The starting design is a nanobody modelled against large ribosomal subunit protein eL20 from TACK group archaea. All structures and effects on binding described here are computed, and none has been tested experimentally.

Target sequence: MEVKEFLVEGEVRLKDGWKKFKVKRRGIKEEDVKEKVYSDMGGRFKVKRSAVKIYKVQALEGEEVVEDAA

Starting nanobody, numbered sequentially along the chain: QVQLVESGGGSVQAGGSLRLSCAASGRTSSIKAMAWFRQAPGKERENVAVIDWLFDFSYYAESVKGRFTISRDNAKNTVYLQMNSLKPEDTAVYYCAATVRGDAPLYDPDEADYWGQGTQVTVSS

Folding the sequences together gives this model.
Amino acid sequence: MEVKEFLVEGEVRLKDGWKKFKVKRRGIKEEDVKEKVYSDMGGRFKVKRSAVKIYKVQALEGEEVVEDAA
Amino acid sequence: QVQLVESGGGSVQAGGSLRLSCAASGRTSSIKAMAWFRQAPGKERENVAVIDWLFDFSYYAESVKGRFTISRDNAKNTVYLQMNSLKPEDTAVYYCAATVRGDAPLYDPDEADYWGQGTQVTVSS
């Protein structure tokens, strides 16, 4: 129903090794934001889904990050 | 439009340090990554370091790994390159670059949408 901001933590394998990330993404539920992260990584770095590991997705109460307008 | 203004270049002896700055202005909300490139005389422009704004992690060329650090100050829309343990082979014109493309990690010069004017770094032995 309502759009929330989520904190997404994980790792991605890039050409110089695994990189940890902790980013904020907006979505309705956890699955939505996880798919956004997978798609962003695949589109941006040309990595397969198996190169992205998401460890944690946590809903936040504050609105500290501007939503992605596409 | 985005404008990039570099500063901090100069001359230093081997083993020394310099800190480059790149201030971004204009439509900075469209920026997806910023990077430092360098070009030595007679060589092609090469990537030095990248800071990704979408995922906030950094990439370094092997030749500078462990010696250079790229960082940013979100409040000032400024990216820094801290260069430590400088060597004569680090001598080059350093260019700040930015991309607004979501599918461009800014590893290659062709991926840059905006460039700064360049700042000379000279490392003497």

The binder's CDR2 lays Phe55 and Phe57 across a largely hydrophobic target surface that includes strand residues Val12, Phe21 and Val23, loop residue Leu14, and helix residues Met41 and Phe45. Beside it, target Arg44 forms a salt bridge with binder Asp52 and backbone hydrogen bonds with CDR1 and CDR3. Binder Pro105 rests on target Phe45, and Tyr59 on the target's Lys15 and Asp16. Each variant is compared with its parent, the best design up to that point.

The first variant carries phenylalanine in place of Asp52 in CDR2 and glutamine in place of Ala104 in CDR3. Its predicted grip on the target is loosened. Both original residues engage target Arg44, through a salt bridge and a backbone hydrogen bond respectively, and the variant has no reliable pose. Phenylalanine cannot supply the charge pair, but the two edits cannot be judged separately.

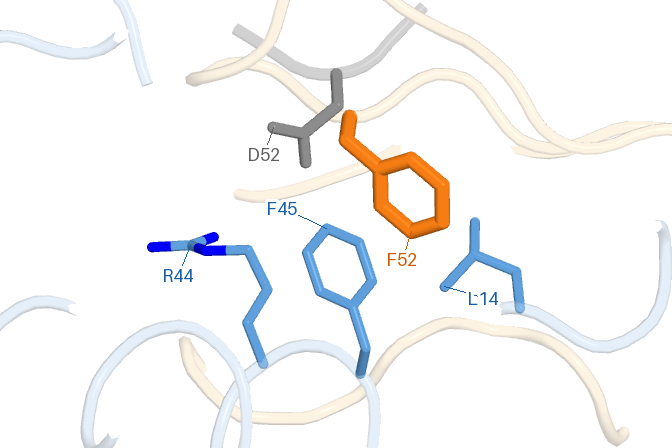
Phenylalanine (orange) in place of Asp52 (gray), with target Leu14, Arg44 and Phe45 (blue). Only one of the repeated predictions is pictured each time, with dashes for its possible hydrogen bonds; the text counts only contacts that most of the models share.

The computed outcome for tyrosine in place of Phe57, in CDR2, is a loss. The parent's ring lies against target Val12, Leu14, Lys19, Phe21, Met41 and Phe45, whereas the variant cannot be placed with confidence. The added hydroxyl is probably hard to accommodate in such nonpolar surroundings.

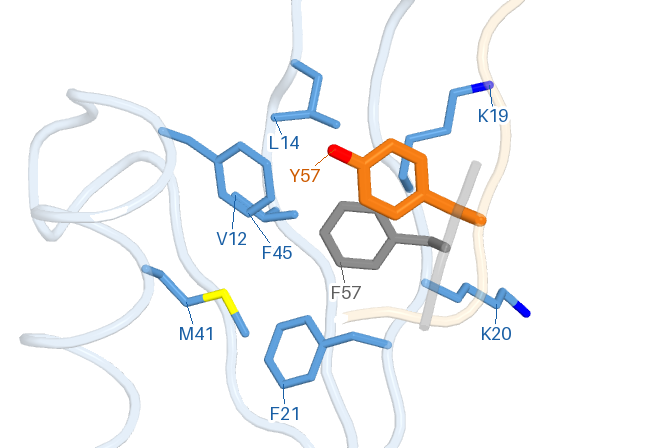
Tyrosine in place of Phe57, with target Val12, Leu14, Lys19, Lys20, Phe21, Met41 and Phe45.

Asparagine in place of Asp103 and alanine in place of Tyr107, both in CDR3, leave the modelled hold about as it was. Asp103 only grazes target Gly43, Arg44 and Lys46, and asparagine grazes Gly43 alone. Alanine gives up the tyrosine's contact with target Lys15, while binder Pro105 gains target Arg44 and Tyr59 loses target Asp16. Both edited positions appear peripheral in this parent.

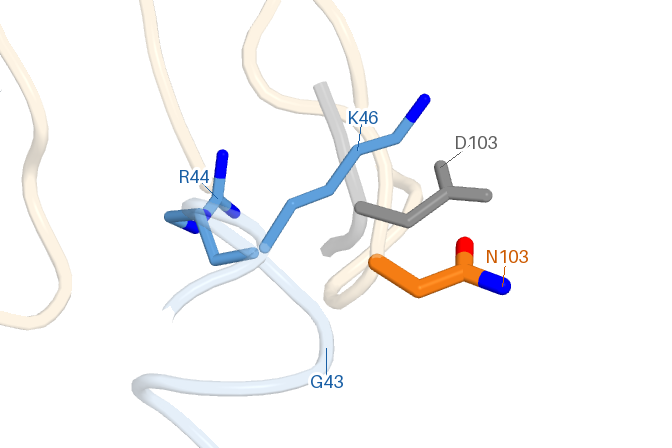
Asparagine in place of Asp103, with target Gly43, Arg44 and Lys46.

With glutamate in place of Gly102 in CDR3, predicted affinity is neither gained nor lost. The backbone hydrogen bond to target Arg44 persists, but the new carboxylate forms no salt bridge. Binder Leu54 loses its hydrogen bond to target Arg25, and Phe57 withdraws from target Phe21 and Met41, at no evident cost. The starting design remains the parent.

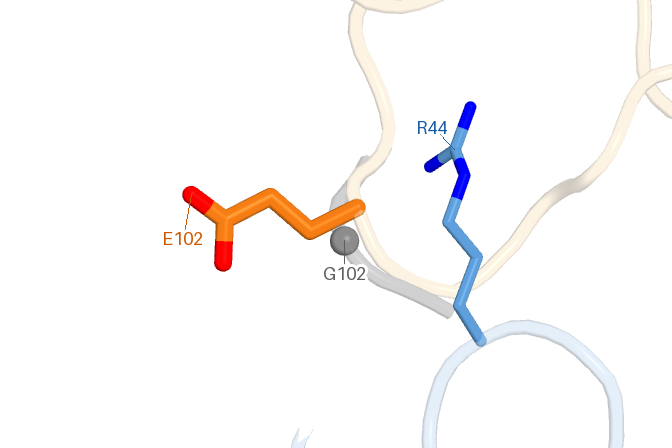
Glutamate in place of Gly102, with target Arg44.

The binder is next altered by glycine in place of Ala33 in CDR1. Its modelled grip is thereby tightened, and this variant becomes the parent. Either residue merely brushes target Arg44, so the contacts do not explain the improvement.

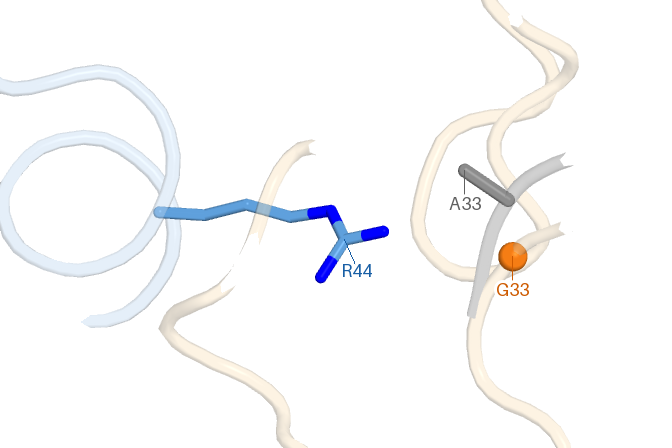
Glycine in place of Ala33, with target Arg44.

For glutamine in place of Asp52 with lysine in place of Gly102, the predicted outcome is a large loss. Both positions contact target Arg44 in the parent, and no dependable pose emerges for the variant. Removing a negative charge while adding a positive one beside an arginine is plausibly unfavorable, though the share of each edit is unknown.

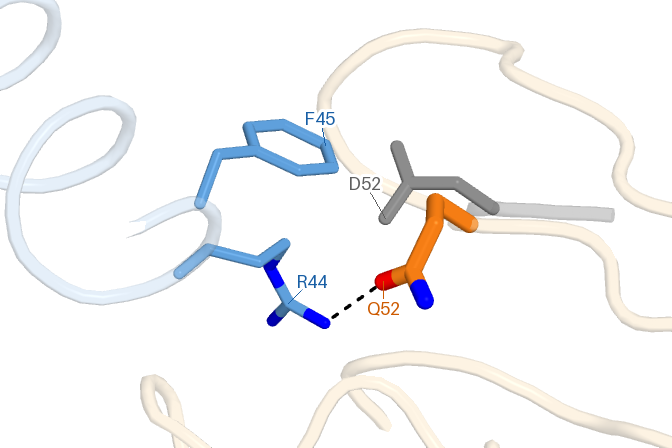
Glutamine in place of Asp52, with target Arg44 and Phe45.

Serine in place of Pro105 in CDR3 leaves the computed hold looser. Proline sits against target Phe45, and with serine the binder's placement becomes uncertain. A small polar side chain offers the aromatic ring less surface, and may also relax a loop that proline stiffens.

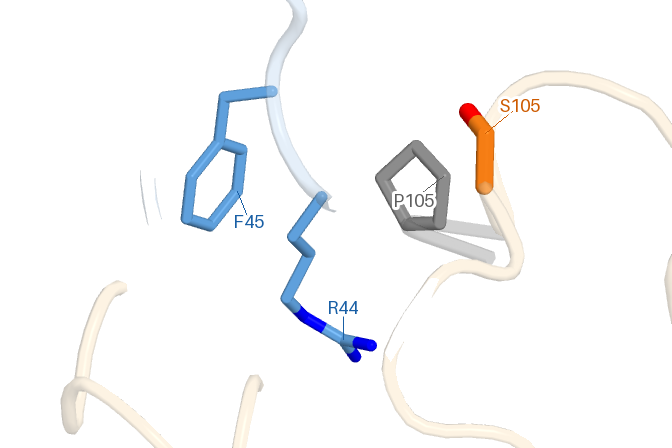
Serine in place of Pro105, overlaid on the parent's pose, with target Arg44 and Phe45.

As a result of isoleucine in place of Leu54 in CDR2 and glutamate in place of Gly102, predicted affinity is gained, and both edits are carried forward. Isoleucine stays against target Arg44 but drops the backbone hydrogen bond to target Arg25, while glutamate keeps glycine's backbone bond to Arg44. Binder Phe55 picks up Arg44, Ala104 loses its bond to it, and Phe57 leaves target Met41. These exchanges offer no clear explanation. Glutamate alone was neutral earlier, but in a different parent, so isoleucine cannot take sole credit.

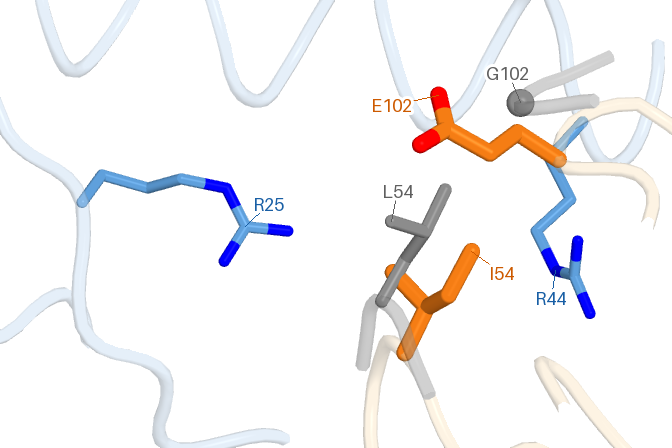
Isoleucine in place of Leu54 and glutamate in place of Gly102, with target Arg25 and Arg44.

The next variant has tyrosine in place of both Gly33 and Asp52. Its predicted grip is greatly tightened, and it becomes the parent. Where glycine hardly reached target Arg44, Tyr33 hydrogen-bonds to it. Tyr52 trades the aspartate's salt bridge for packing against target Phe45, and binder Glu102 now pairs with Arg44 instead. Target Lys46 gains contact with binder Pro105 and a salt bridge with Glu111, while binder Lys32 and Ile54 release Arg44 and Phe55 leaves target Asp40. The pair seems to reorganize the site, adding aromatic packing while the arginine keeps an acidic partner.

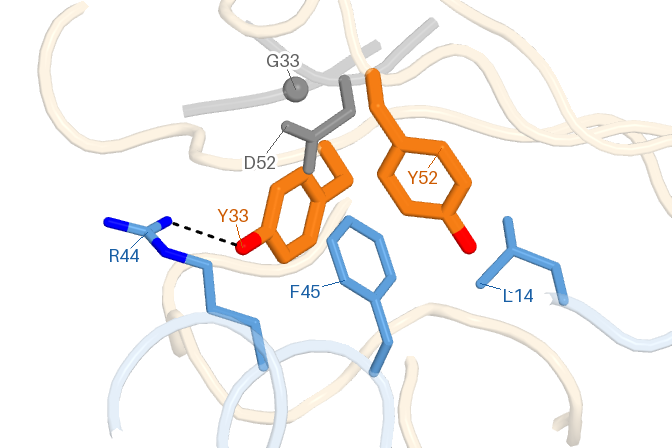
Tyrosine in place of both Asp52 and Gly33, with target Leu14, Arg44 and Phe45.

The computed outcome for aspartate in place of Tyr52 is a large loss. The ring that met target Phe45 is gone, and the model finds no convincing pose. Aspartate served in earlier parents, but with Glu102 now paired to target Arg44, this position apparently contributes more through packing than through charge.

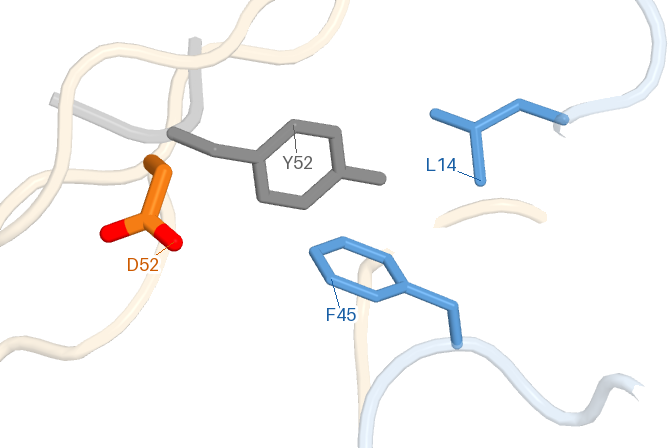
Aspartate in place of Tyr52, overlaid on the parent's pose, with target Leu14 and Phe45.

Valine in place of Phe55 together with serine in place of Asp103 leaves the modelled hold far looser. Phe55 spans target Val23, Met41, Arg44 and Phe45, whereas Asp103 only skims the target. The variant's pose is unresolved. Valine's shorter reach is the likelier cause, although the edits are not separated.

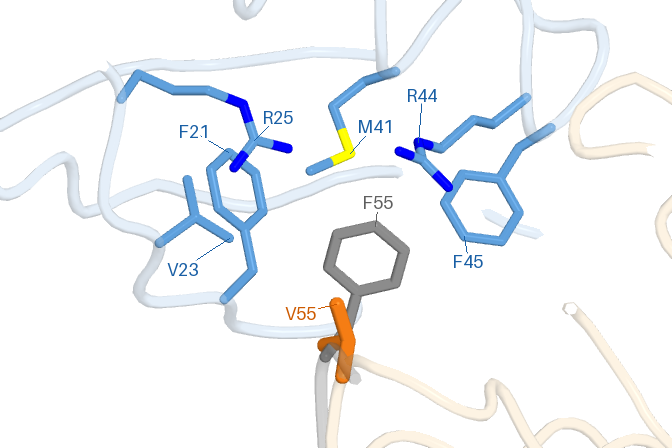
Valine in place of Phe55, overlaid on the parent's pose, with target Phe21, Val23, Arg25, Met41, Arg44 and Phe45.

With glycine in place of Glu102, much predicted affinity is lost. Glutamate lies along target Arg44 and forms a salt bridge with it. Glycine can do neither, and no trustworthy pose remains. The edit in the opposite direction was neutral while Asp52 paired with the arginine, which suggests that Glu102 matters once it takes over that role.

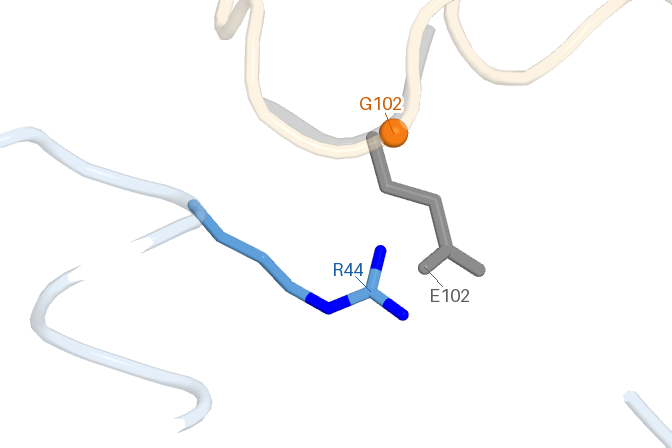
Glycine in place of Glu102, with target Arg44.

The binder is then altered by phenylalanine in place of Tyr33, and its computed grip is greatly loosened. The hydrogen bond to target Arg44 gives way to a glancing contact. Binder Phe57 gains target Phe21, while Tyr59 loses target Leu14. Since only a hydroxyl is removed, the tyrosine's value probably lies in that hydrogen bond more than in its bulk.

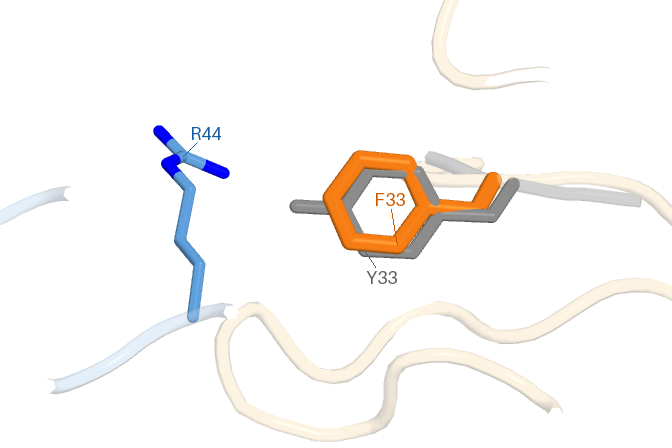
Phenylalanine in place of Tyr33, with target Arg44.

For glutamate in place of Tyr52 and aspartate in place of Tyr59, both in CDR2, the predicted outcome is a heavy loss. In the parent, Tyr52 meets target Phe45 and Tyr59 covers target Leu14, Lys15 and Asp16. The variant has no secure placement. Both rings give way to carboxylates, one potentially facing the acidic Asp16, and either edit could be responsible.

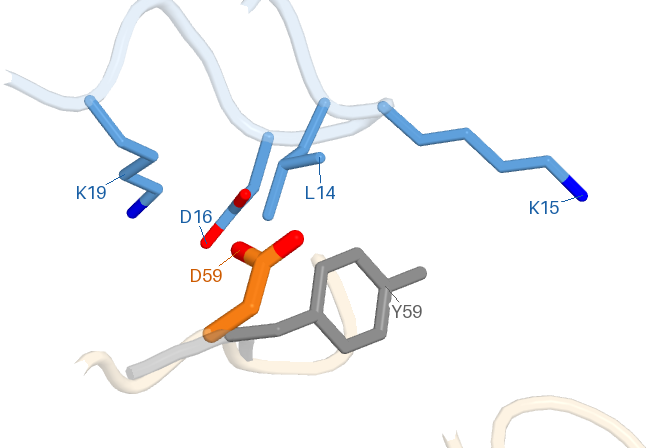
Aspartate in place of Tyr59, overlaid on the parent's pose, with target Leu14, Lys15, Asp16 and Lys19.

Tryptophan in place of Tyr59 leaves the predicted hold much looser. Tyrosine fits along the target loop from Leu14 to Asp16, but tryptophan yields no credible pose. Aromatic character alone seems insufficient here, perhaps because the larger ring system fits the loop poorly.

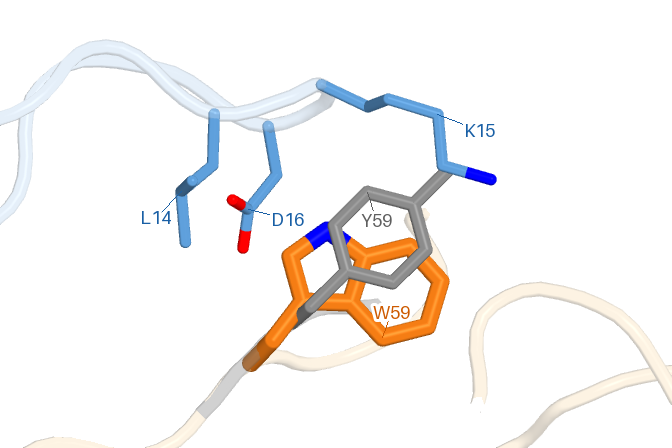
Tryptophan in place of Tyr59, with target Leu14, Lys15 and Asp16.

As a result of isoleucine in place of Tyr52 and glutamate in place of Phe57, modelled affinity falls sharply. Both parent rings touch target Phe45, and Phe57 also reaches target Val12, Leu14 and Lys19. The variant cannot be positioned reliably. A charge on this nonpolar patch is probably costly, though isoleucine may contribute as well.

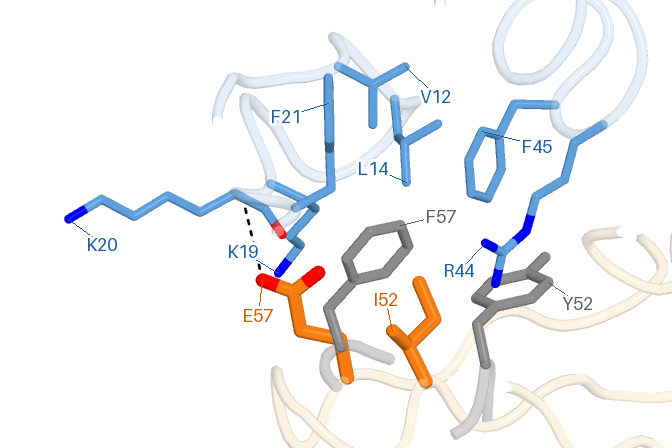
Glutamate in place of Phe57 and isoleucine in place of Tyr52, with target Val12, Leu14, Lys19, Lys20, Phe21, Arg44 and Phe45.

Another variant carries alanine in place of Tyr33 and phenylalanine in place of Glu102. Its predicted grip is greatly loosened. Alanine makes no lasting target contact, and phenylalanine offers target Arg44 only a backbone hydrogen bond. Binder Tyr52 shifts onto Arg44 and Ile54 reaches target Arg25 and Asp40, while binder Phe55, Tyr59 and Tyr60 lose target Val23, Leu14 and Asp16, respectively. The new contacts apparently cannot replace the arginine's polar side-chain partners.

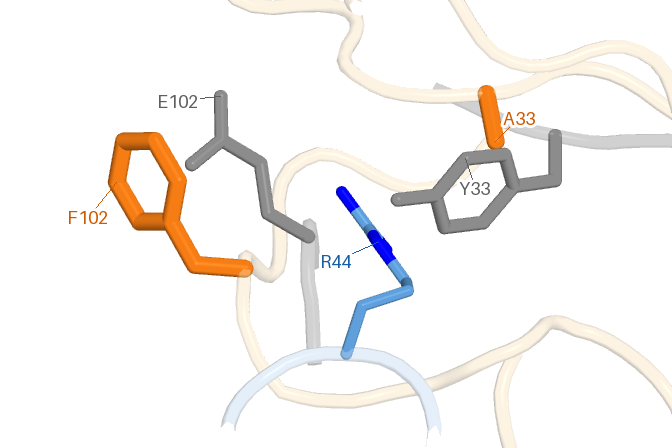
Phenylalanine in place of Glu102 and alanine in place of Tyr33, with target Arg44.

The computed outcome for leucine in place of Phe57 with histidine in place of Glu102 is a large loss. Leucine lacks the flat ring that spans target Val12, Leu14, Lys19 and Phe45, and histidine lacks the negative charge that pairs with target Arg44. With no well-defined pose, their effects cannot be disentangled.

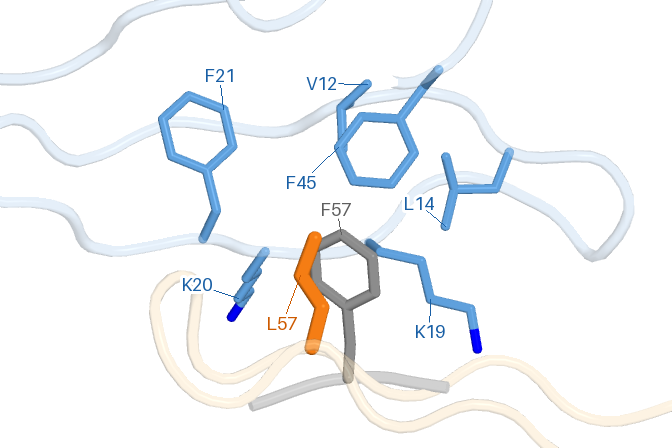
Leucine in place of Phe57, with target Val12, Leu14, Lys19, Lys20, Phe21 and Phe45.

Lysine in place of Phe55 leaves the modelled hold far looser. The parent's ring covers target Val23, Met41, Arg44 and Phe45, and without it the pose is indeterminate. Lysine probably suits this site poorly because it brings a positive charge to a hydrophobic surface bordered by arginine.

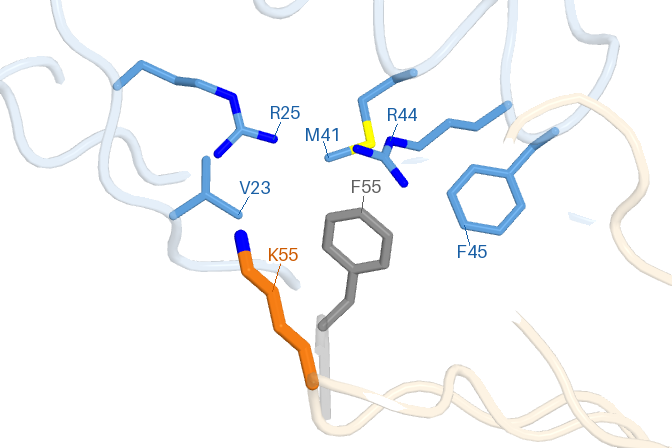
Lysine in place of Phe55, overlaid on the parent's pose, with target Val23, Arg25, Met41, Arg44 and Phe45.

The best design overall has tyrosine in place of both Ala33 and Asp52, isoleucine in place of Leu54, and glutamate in place of Gly102. It is predicted to bind far better than the starting design, with moderate confidence in the modelled interface.

Final sequence: QVQLVESGGGSVQAGGSLRLSCAASGRTSSIKYMAWFRQAPGKERENVAVIYWIFDFSYYAESVKGRFTISRDNAKNTVYLQMNSLKPEDTAVYYCAATVREDAPLYDPDEADYWGQGTQVTVSS

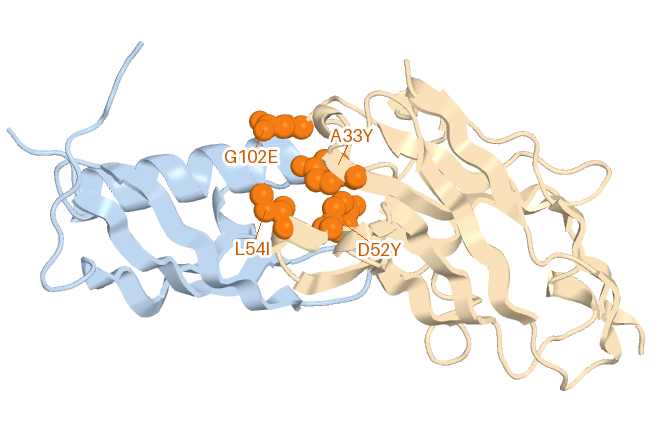
The final complex, with the target pale blue, the binder pale orange and side chains that differ from the start as orange spheres.

On this target, the predictions favor aromatic cover for the hydrophobic surface and polar partners for Arg44. The cover comes from binder Phe55 over target Val23 and Met41, Phe57 over target Val12 and Leu14, and Tyr52, which joins both rings and Pro105 around target Phe45. Target Arg44 is best served by a tyrosine hydroxyl at binder position 33 and a glutamate at 102, whose value depends on its neighbors. At the edges, tyrosine at 59 suits the target's Leu14 to Asp16 loop, framework Tyr60 and Lys65 hydrogen-bond to target Asp16, and Glu111 pairs with target Lys46, although these last three binder positions were never varied.

The predictions disfavor charged or smaller side chains at the aromatic positions of this arrangement, serine at 105, and leaving target Arg44 without an acidic partner. Even close aromatic substitutes are best avoided: phenylalanine at 33, tyrosine at 57 and tryptophan at 59 each weaken predicted binding.